The target is histidinol-phosphatase from Marispirochaeta.

Target sequence: MIPLTNYHTHNSLCDGTGELEEYLATARRKGFAALGFTSHAPLPFINDWTLAEADLETYCSRVRELQKNSDPELYLGLEIDYIPGRMGPAEERWKQYRFDYTIGSVHMIPVDGKAWSIDGPDDEFLHLYRNVYNRDGTAMAVEYYRLLEEMIHKGGFTILGHLDLIKKKNLKMHFLNEEAPRYTDAVLRVLDSLADSGIFMEINSGGLFRGATEGVYPSFSILQEARRRGIPLVINSDAHTPEALDFHFNEACDLARKAGYRRTMMLLNGDWREIPLGEA

Starting minibinder sequence: MTEKDKKLIQEVYEEAKELKPEVAEYIKELLAKGVIEGVEGEKREAVKELFKQMKVLFENIKKYEKSGVGAEKYSRQAKEVLKLYRKKLDELLK

The predicted pose of the binder on its target:
């Protein structure tokens, strides 16, 4: 039986609900082998969804205290946005906190001094799509993937968050053709960079949990391409409530098997290990 | 330095005078020293980008202070962000 784990979670110190202790207690009740916290890192601008700078030390110390003799195993992480020229997972400042692991993510495209969200408020997304990219959704997606590639080359993190997040609003807005050659080429470049880096790709069920997407991040065809490149895989839910900790875990394992994965990565006893997926 | 760049810097300075006078004095001092005008190459583009970021920040400060909701939280956050921008500007102008 494959261990139940989740290494991409949020809580009330950022944009999730529930205290750290509630997450740990729920994970224990559900029979988790390991759990990691990855609150959103503070941003270099005013926002309402990340850790505040003032809370970062408290977040780290509280998780480390809970980690002592925890059941399930508990790990301290951070989800760090990449915004070129402003912040990213490779910055020296993160080393002082000695995170057990980190997630690197792109949630925004910077234009003229503002970082515009691709997955948050509809009006920010529509500004990018309509005003910056002149309704060229493929060009917008290509830039998103270029930022991912740039982040991967700079390194400094363990897991690439929600690889094809740019698709999040496509079910609703129909701005993107995922079959377009330019889109596919951009995705494959990111996968080649990942394969060379040793950074893990995650299956992330957050879009599905929220009803924003019809499936997980990434799309199945991307999972197949990642498998062919030997890219290590980790299974997460991007939980924003304690009840979401195990959401879609078994279904994600089945998707990984269907894509040809025989193993998934888990952080156990302090080390990332290849764990057999087994047979369904 | 283009006329557009000078206008951007002046706009940020005027916003700072209204919202954060200590930042306005800092900008005024830099202008008086001529260090902003003396930047070339990639550093000049970085300084321009940082002033664009400051403009966006002041627009947001006005928005949140005017609304009243969460104003103290956002004011504290803005203070932290402004410290970051000043540090970055100092490094670029060395």
């Amino acid at each position: 039986m494959i261990p139940l784990t989740n290494y991409h979670t949020h809580n009330s110190l950022c944009d999730g609900t529930g205290e750290l202790e509630e997450y740990l207690a729920t994970a224990r009740r559900k029979g988790f082998a390991a759990l990691g916290f990855t609150s959103h890192a503070p941003l270099p601008f005013i926002n309402d969804w990340t850790l505040a700078e003032a809370d970062l030390e408290t977040y780290c110390s509280r998780v480390r205290e809970l980690q002592k003799n925890s059941d399930p195993e508990l790990y301290l992480g951070l989800e760090i946005d990449y915004i070129p020229g402003r912040m990213g997972p490779a910055e020296e400042r993160w080393k002082q906190y000695r995170f057990d692991y980190t997630i690197g993510s792109v949630h925004m495209i910077p234009v003229d001094g503002k970082a515009w969200s691709i997955d948050g408020p509809d009006d920010e997304f529509l500004h990018l799509y309509r005003n910056v990219y002149n309704r060229d959704g493929t060009a917008m997606a290509v830039e998103y993937y270029r930022l991912l590639e740039e982040m991967i080359h700079k390194g400094g993190f363990t897991i690439l968050g929600h690889l094809d997040l740019i698709k999040k609003k496509n079910l609703k807005m129909h701005f993107l053709n995922e079959e377009a050659p330019r889109y596919t080429d951009a995705v494959l470049r990111v996968l080649d960079s990942l394969a060379d880096s040793g950074i893990f790709m995650e299956i992330n069920s957050g879009g599905l949990f929220r009803g924003a997407t019809e499936g997980v991040y990434p799309s199945f065809s991307i999972l197949q391409e990642a498998r062919r490149r030997g890219i290590p895989l980790v299974i997460n839910s991007d939980a924003h409530t304690p009840e979401a900790l195990d959401f879609h875990f078994n279904e994600a394992c089945d998707l990984a098997r269907k894509a040809g994965y025989r193993r998934t990565m888990m952080l156990l006893n302090g080390d990332w290990r290849e764990i057999p997926l087994g047979e369904a | 330095m283009t006329e557009k760049d000078k206008k951007l810097i002046q706009e940020v300075y005027e916003e700072a005078k209204e919202l954060k006078p200590e930042v306005a004095e800092y900008i005024k001092e830099l202008l008086a020293k001529g260090v902003i005008e003396g930047v070339e190459g990639e550093k000049r583009e970085a300084v321009k980008e940082l002033f664009k970021q400051m403009k966006v920040l002041f627009e947001n400060i006005k928005k949140y202070e005017k609304s009243g909701v969460g104003a103290e939280k956002y004011s504290r956050q803005a203070k932290e962000v402004l410290k970051l921008y000043r540090k970055k500007l100092d490094e670029l102008l060395k």

Every structure here, like every gain, loss or tie, comes from computation rather than measurement.

## Mutant 1: E80D

We begin with E80D in the binder's fourth helix, and it ranks about the same as the starting design. Binder E80 rests against target E53, and the shorter aspartate keeps both that contact and the negative charge. The exact reach of this acid seems to matter little. The starting design remains the running best.

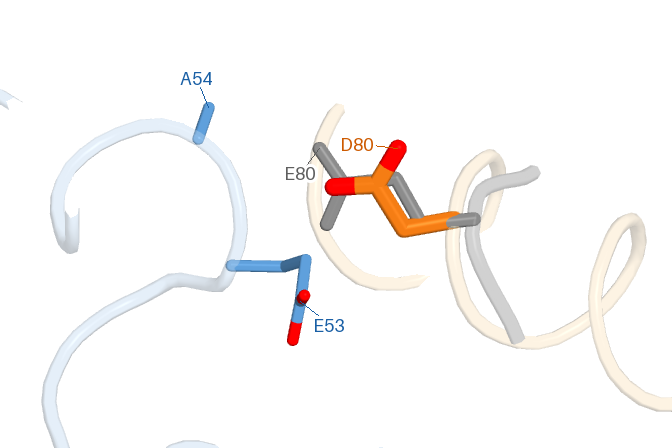
E80D with target E53 and A54, showing the old side chain in gray, the new one in orange and target residues in blue. The close-ups each come from a single predicted structure, whose polar contacts are dashed; some don't hold up in repeat predictions, and the text doesn't count them.

## Mutant 2: Q53N

With Q53N, in the binder's third helix, the modelled interface deteriorates sharply. The glutamine hydrogen-bonds to target R86 and lies against both R86 and G113. With asparagine, the binder can no longer be placed reliably on the target. Plausibly, an amide held one carbon closer to the backbone cannot reach the same partners. We keep the glutamine.

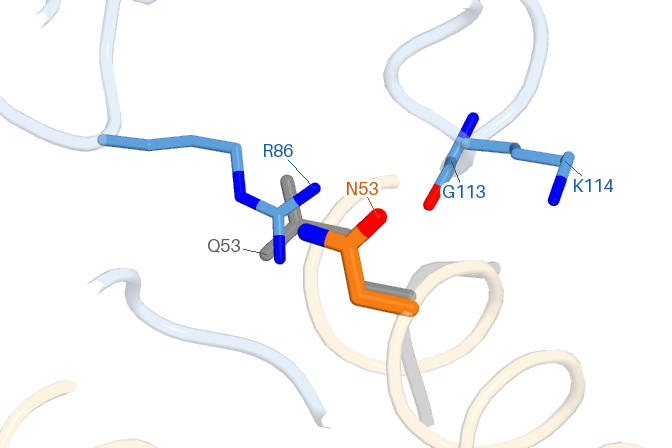
Q53N, superimposed on the earlier design's pose, with target R86, G113 and K114.

## Mutant 3: Y74L

Next comes Y74L in helix 4, and the design ranks better. The tyrosine sits against target I46 and D48, whereas leucine meets N47 in the same loop. Elsewhere, binder N60 gains contact with target I46, binder K73 forms a hydrogen bond to the backbone of target T50, and binder A78 slips away from I46. The smaller side chain may let the helices settle differently around this loop. Y74L joins the running best.

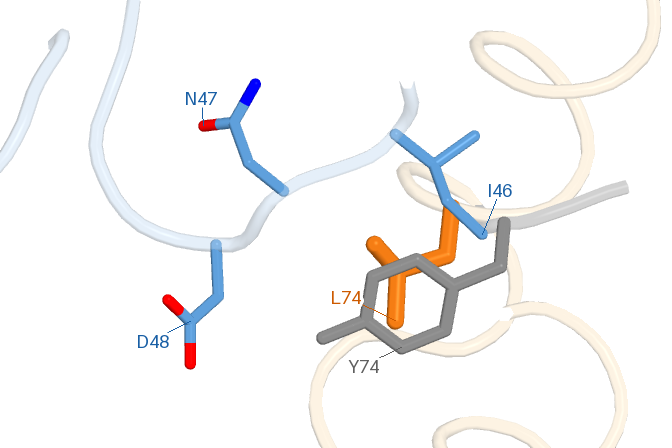
Y74L beside target I46, N47 and D48.

## Mutant 4: V56Y

V56Y, in helix 3, leaves predicted binding essentially unchanged. Tyrosine leans on target K114 just as valine does, while binder L74 loses its contact with target N47. There appears to be room for a ring here, but no net reward for it, so valine stays.

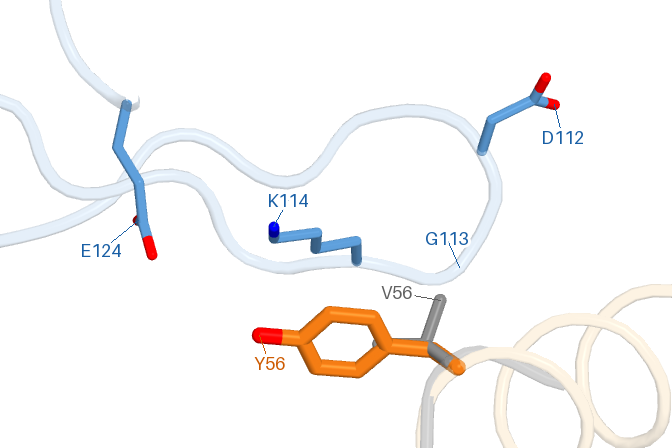
V56Y with target D112, G113, K114 and E124.

## Mutant 5: A78L

A78L, in helix 4, ranks far worse than the running best. The alanine only grazes target I46, and the leucine mutant has no dependable bound arrangement. A larger hydrophobic group beside an isoleucine sounds attractive, but this particular design may be unable to accommodate it. Without a trustworthy structure, that remains a guess. We set the mutant aside.

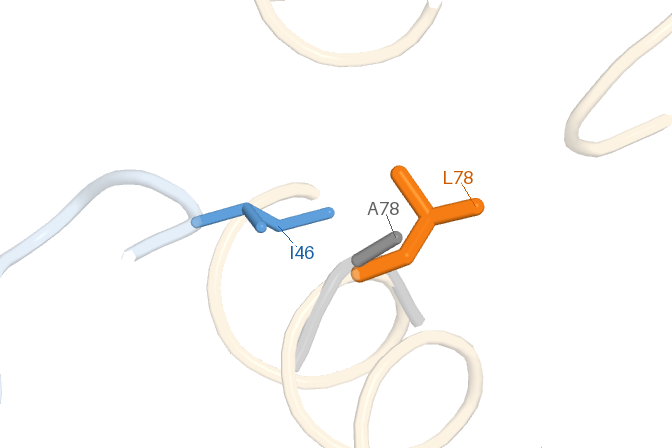
A78L next to target I46.

## Mutant 6: V56I

Back in helix 3, V56I is predicted to impair binding severely. Valine touches target K114, but with isoleucine the binder's placement becomes uncertain. Size alone is a poor explanation, since the larger tyrosine is tolerated. Isoleucine's shape may be awkward here, though the contacts do not settle the matter. The running best keeps V56.

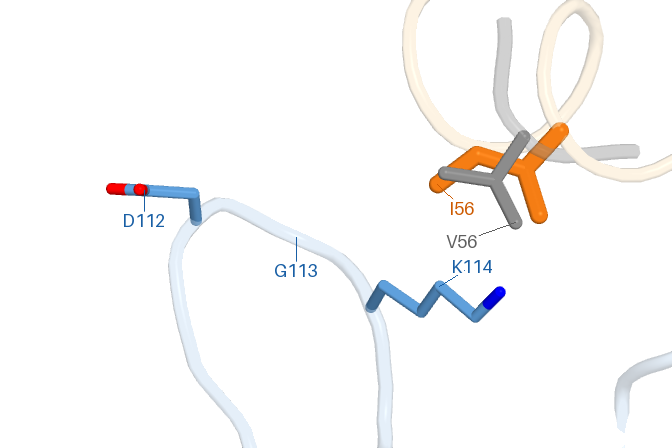
V56I with target D112, G113 and K114.

## Mutant 7: Y85K

When we make Y85K in helix 4, the design ranks far worse. The tyrosine hydrogen-bonds to the backbone of target P44 and to target R86, linking separate loops. The lysine mutant yields no convincing complex. Lysine lacks the rigid ring and its hydroxyl, and would bring a positive charge toward an arginine; either change could contribute. Tyrosine stays.

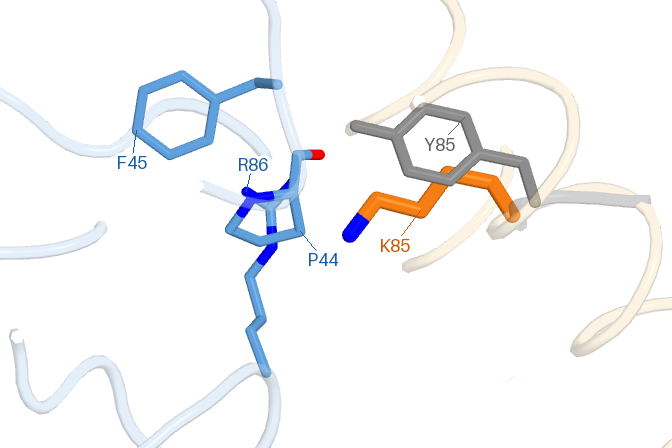
Y85K, superimposed on the earlier design's pose, with target P44, F45 and R86.

## Mutant 8: K52M

K52M, in helix 3, makes the modelled interface deteriorate greatly. The lysine lies against target D112 and forms a salt bridge with it. Uncharged methionine merely brushes target D112 and G113, and binder L74 also parts from target N47. Because the packing and the charge pair weaken together, we cannot pin the result on the salt bridge alone. We retain K52.

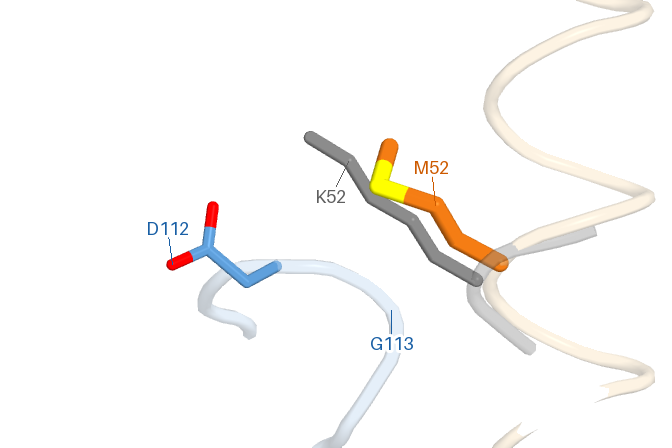
K52M near target D112 and G113.

## Mutant 9: N60D

N60D, also in helix 3, is predicted to improve binding. Both asparagine and aspartate contact target I46. Meanwhile, binder K73 loses its hydrogen bond to the target T50 backbone, and binder L74 loses touch with target N47. These contacts do not explain the gain. The new negative charge might suit nearby target K114, but no salt bridge to it is seen. The running best now carries Y74L and N60D.

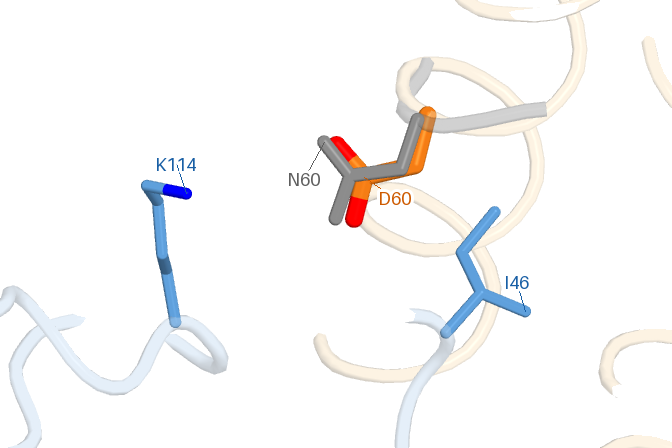
N60D with target I46 and K114.

## Mutant 10: K52R

On this background, K52R ranks about level with the running best. Arginine keeps the positive charge in helix 3 and still rests on target D112, but the salt bridge is gone. That suggests the bridge is dispensable in this design as long as contact remains. With nothing gained, lysine stays.

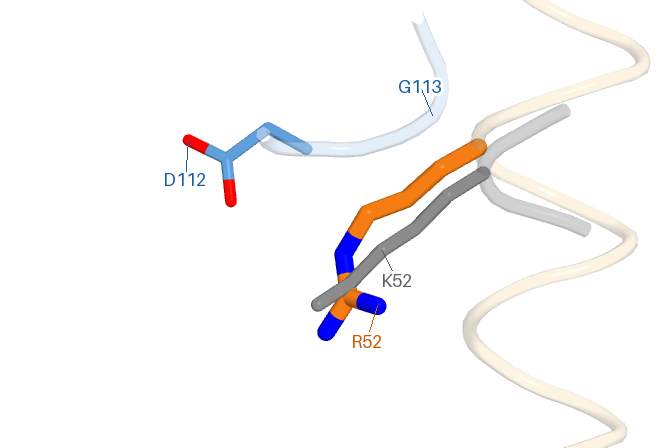
K52R beside target D112 and G113.

## Mutant 11: K52L

At the same position, K52L makes no appreciable difference to predicted binding. Leucine cannot form lysine's salt bridge, yet it maintains the packing against target D112. Lysine, arginine and leucine all make that contact, while methionine hardly does, so fit may matter more than charge. Remember, though, that the methionine mutant lacks N60D, which makes the comparison imperfect. The running best is unchanged.

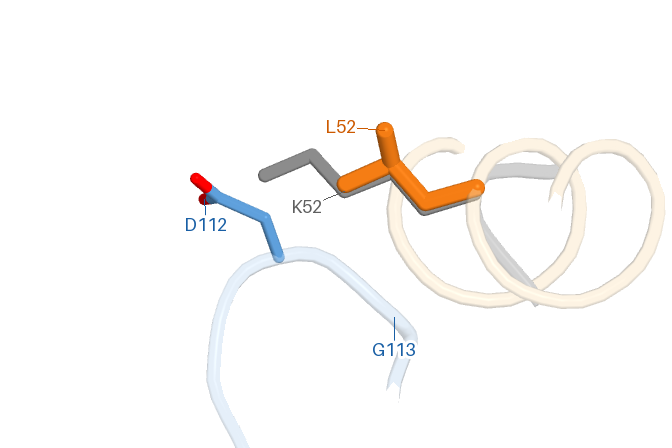
K52L with target D112 and G113.

## Mutant 12: G70K

Now we move to a binder loop with G70K, and the ranking holds steady. Neither glycine nor lysine makes a lasting contact with the target, so the added side chain probably just faces solvent. The mutation is not carried forward.

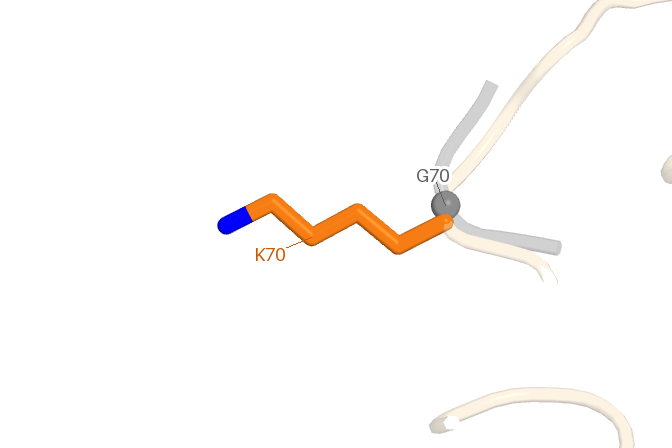
G70K, with no target residue near enough to be drawn.

## Mutant 13: A78L

We return to A78L in helix 4, now with N60D present, and the modelled interface improves. Where alanine only skims target I46, leucine nestles against it. Binder Y64 also gains contact with target N47 and D48, and binder K73 recovers its hydrogen bond to the target T50 backbone.

Compare this with mutant 5, where the same mutation ranks far worse. The two sequences differ only at binder position 60, so the predicted effect of leucine depends on that residue. Since D60 and L78 both touch target I46, aspartate may favor a seating of the loop that leaves room for leucine. A78L enters the running best.

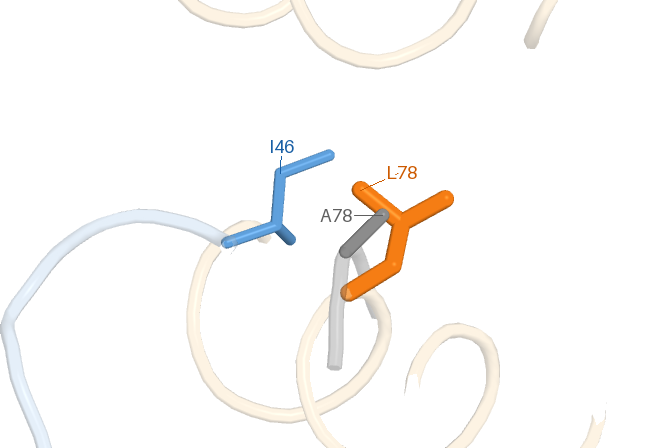
A78L in the design carrying N60D, with target I46.

## Mutant 14: E80R

E80R, a charge reversal in helix 4, ranks far worse. Arginine preserves glutamate's contact with target E53 and even adds a salt bridge to it, but it also comes close to the positive charge of target R93. Repulsion there may outweigh the new pairing, which would fit with both glutamate and aspartate being tolerated. We keep E80.

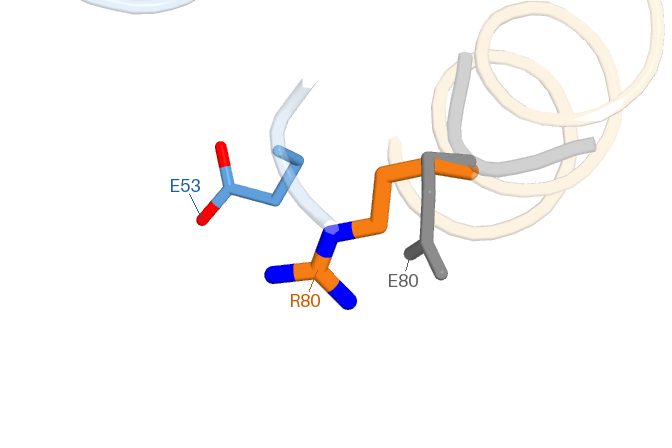
E80R next to target E53.

## The design and its interface

The best design overall is mutant 13, which carries N60D, Y74L and A78L. It ranks far better than the start, and its interface is predicted with confidence.

Final sequence: MTEKDKKLIQEVYEEAKELKPEVAEYIKELLAKGVIEGVEGEKREAVKELFKQMKVLFEDIKKYEKSGVGAEKLSRQLKEVLKLYRKKLDELLK

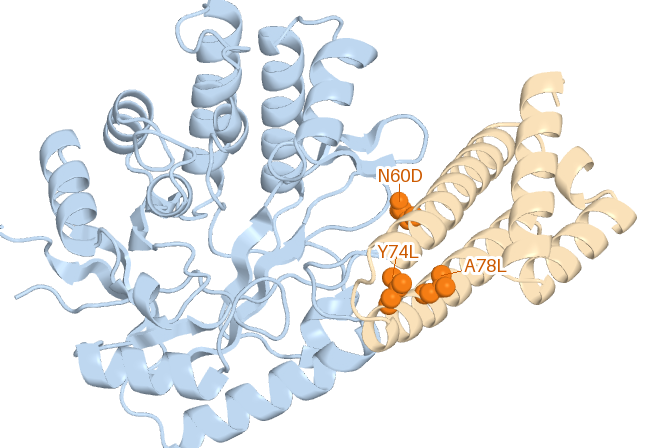
The whole final complex, with the target in pale blue, the binder in pale orange and the side chains changed by N60D, Y74L and A78L as orange spheres.

So what does this target want? The predictions favor two helices gathered around its loop from P44 to D48. Target I46 is the centre, surrounded by binder L57, D60, Y64, Q77 and L78. Hydrophobic binder V81 and L84 cover target P44, with V81 also reaching F45. Polar groups fasten the loop's backbone: binder Y85 bonds to target P44, Q77 to target N47, and K73 to target T50. Leucine is preferred to tyrosine at binder position 74, aspartate to asparagine at 60, and leucine to alanine at 78 once D60 is present.

Around that centre, the predictions favor glutamine at binder position 53 and tyrosine at 85, both meeting target R86. Position 52 suits a side chain that stays against target D112, whether lysine, arginine or leucine, and position 56 accepts valine or tyrosine against target K114. Either acid serves at 80, while binder R76 forms a salt bridge with target D55.

They disfavor asparagine at 53, lysine at 85, isoleucine at 56 and methionine at 52, at least in the backgrounds tried. They also argue against leucine at 78 alongside N60, and against arginine at 80, where a new salt bridge comes with a like-charged neighbour.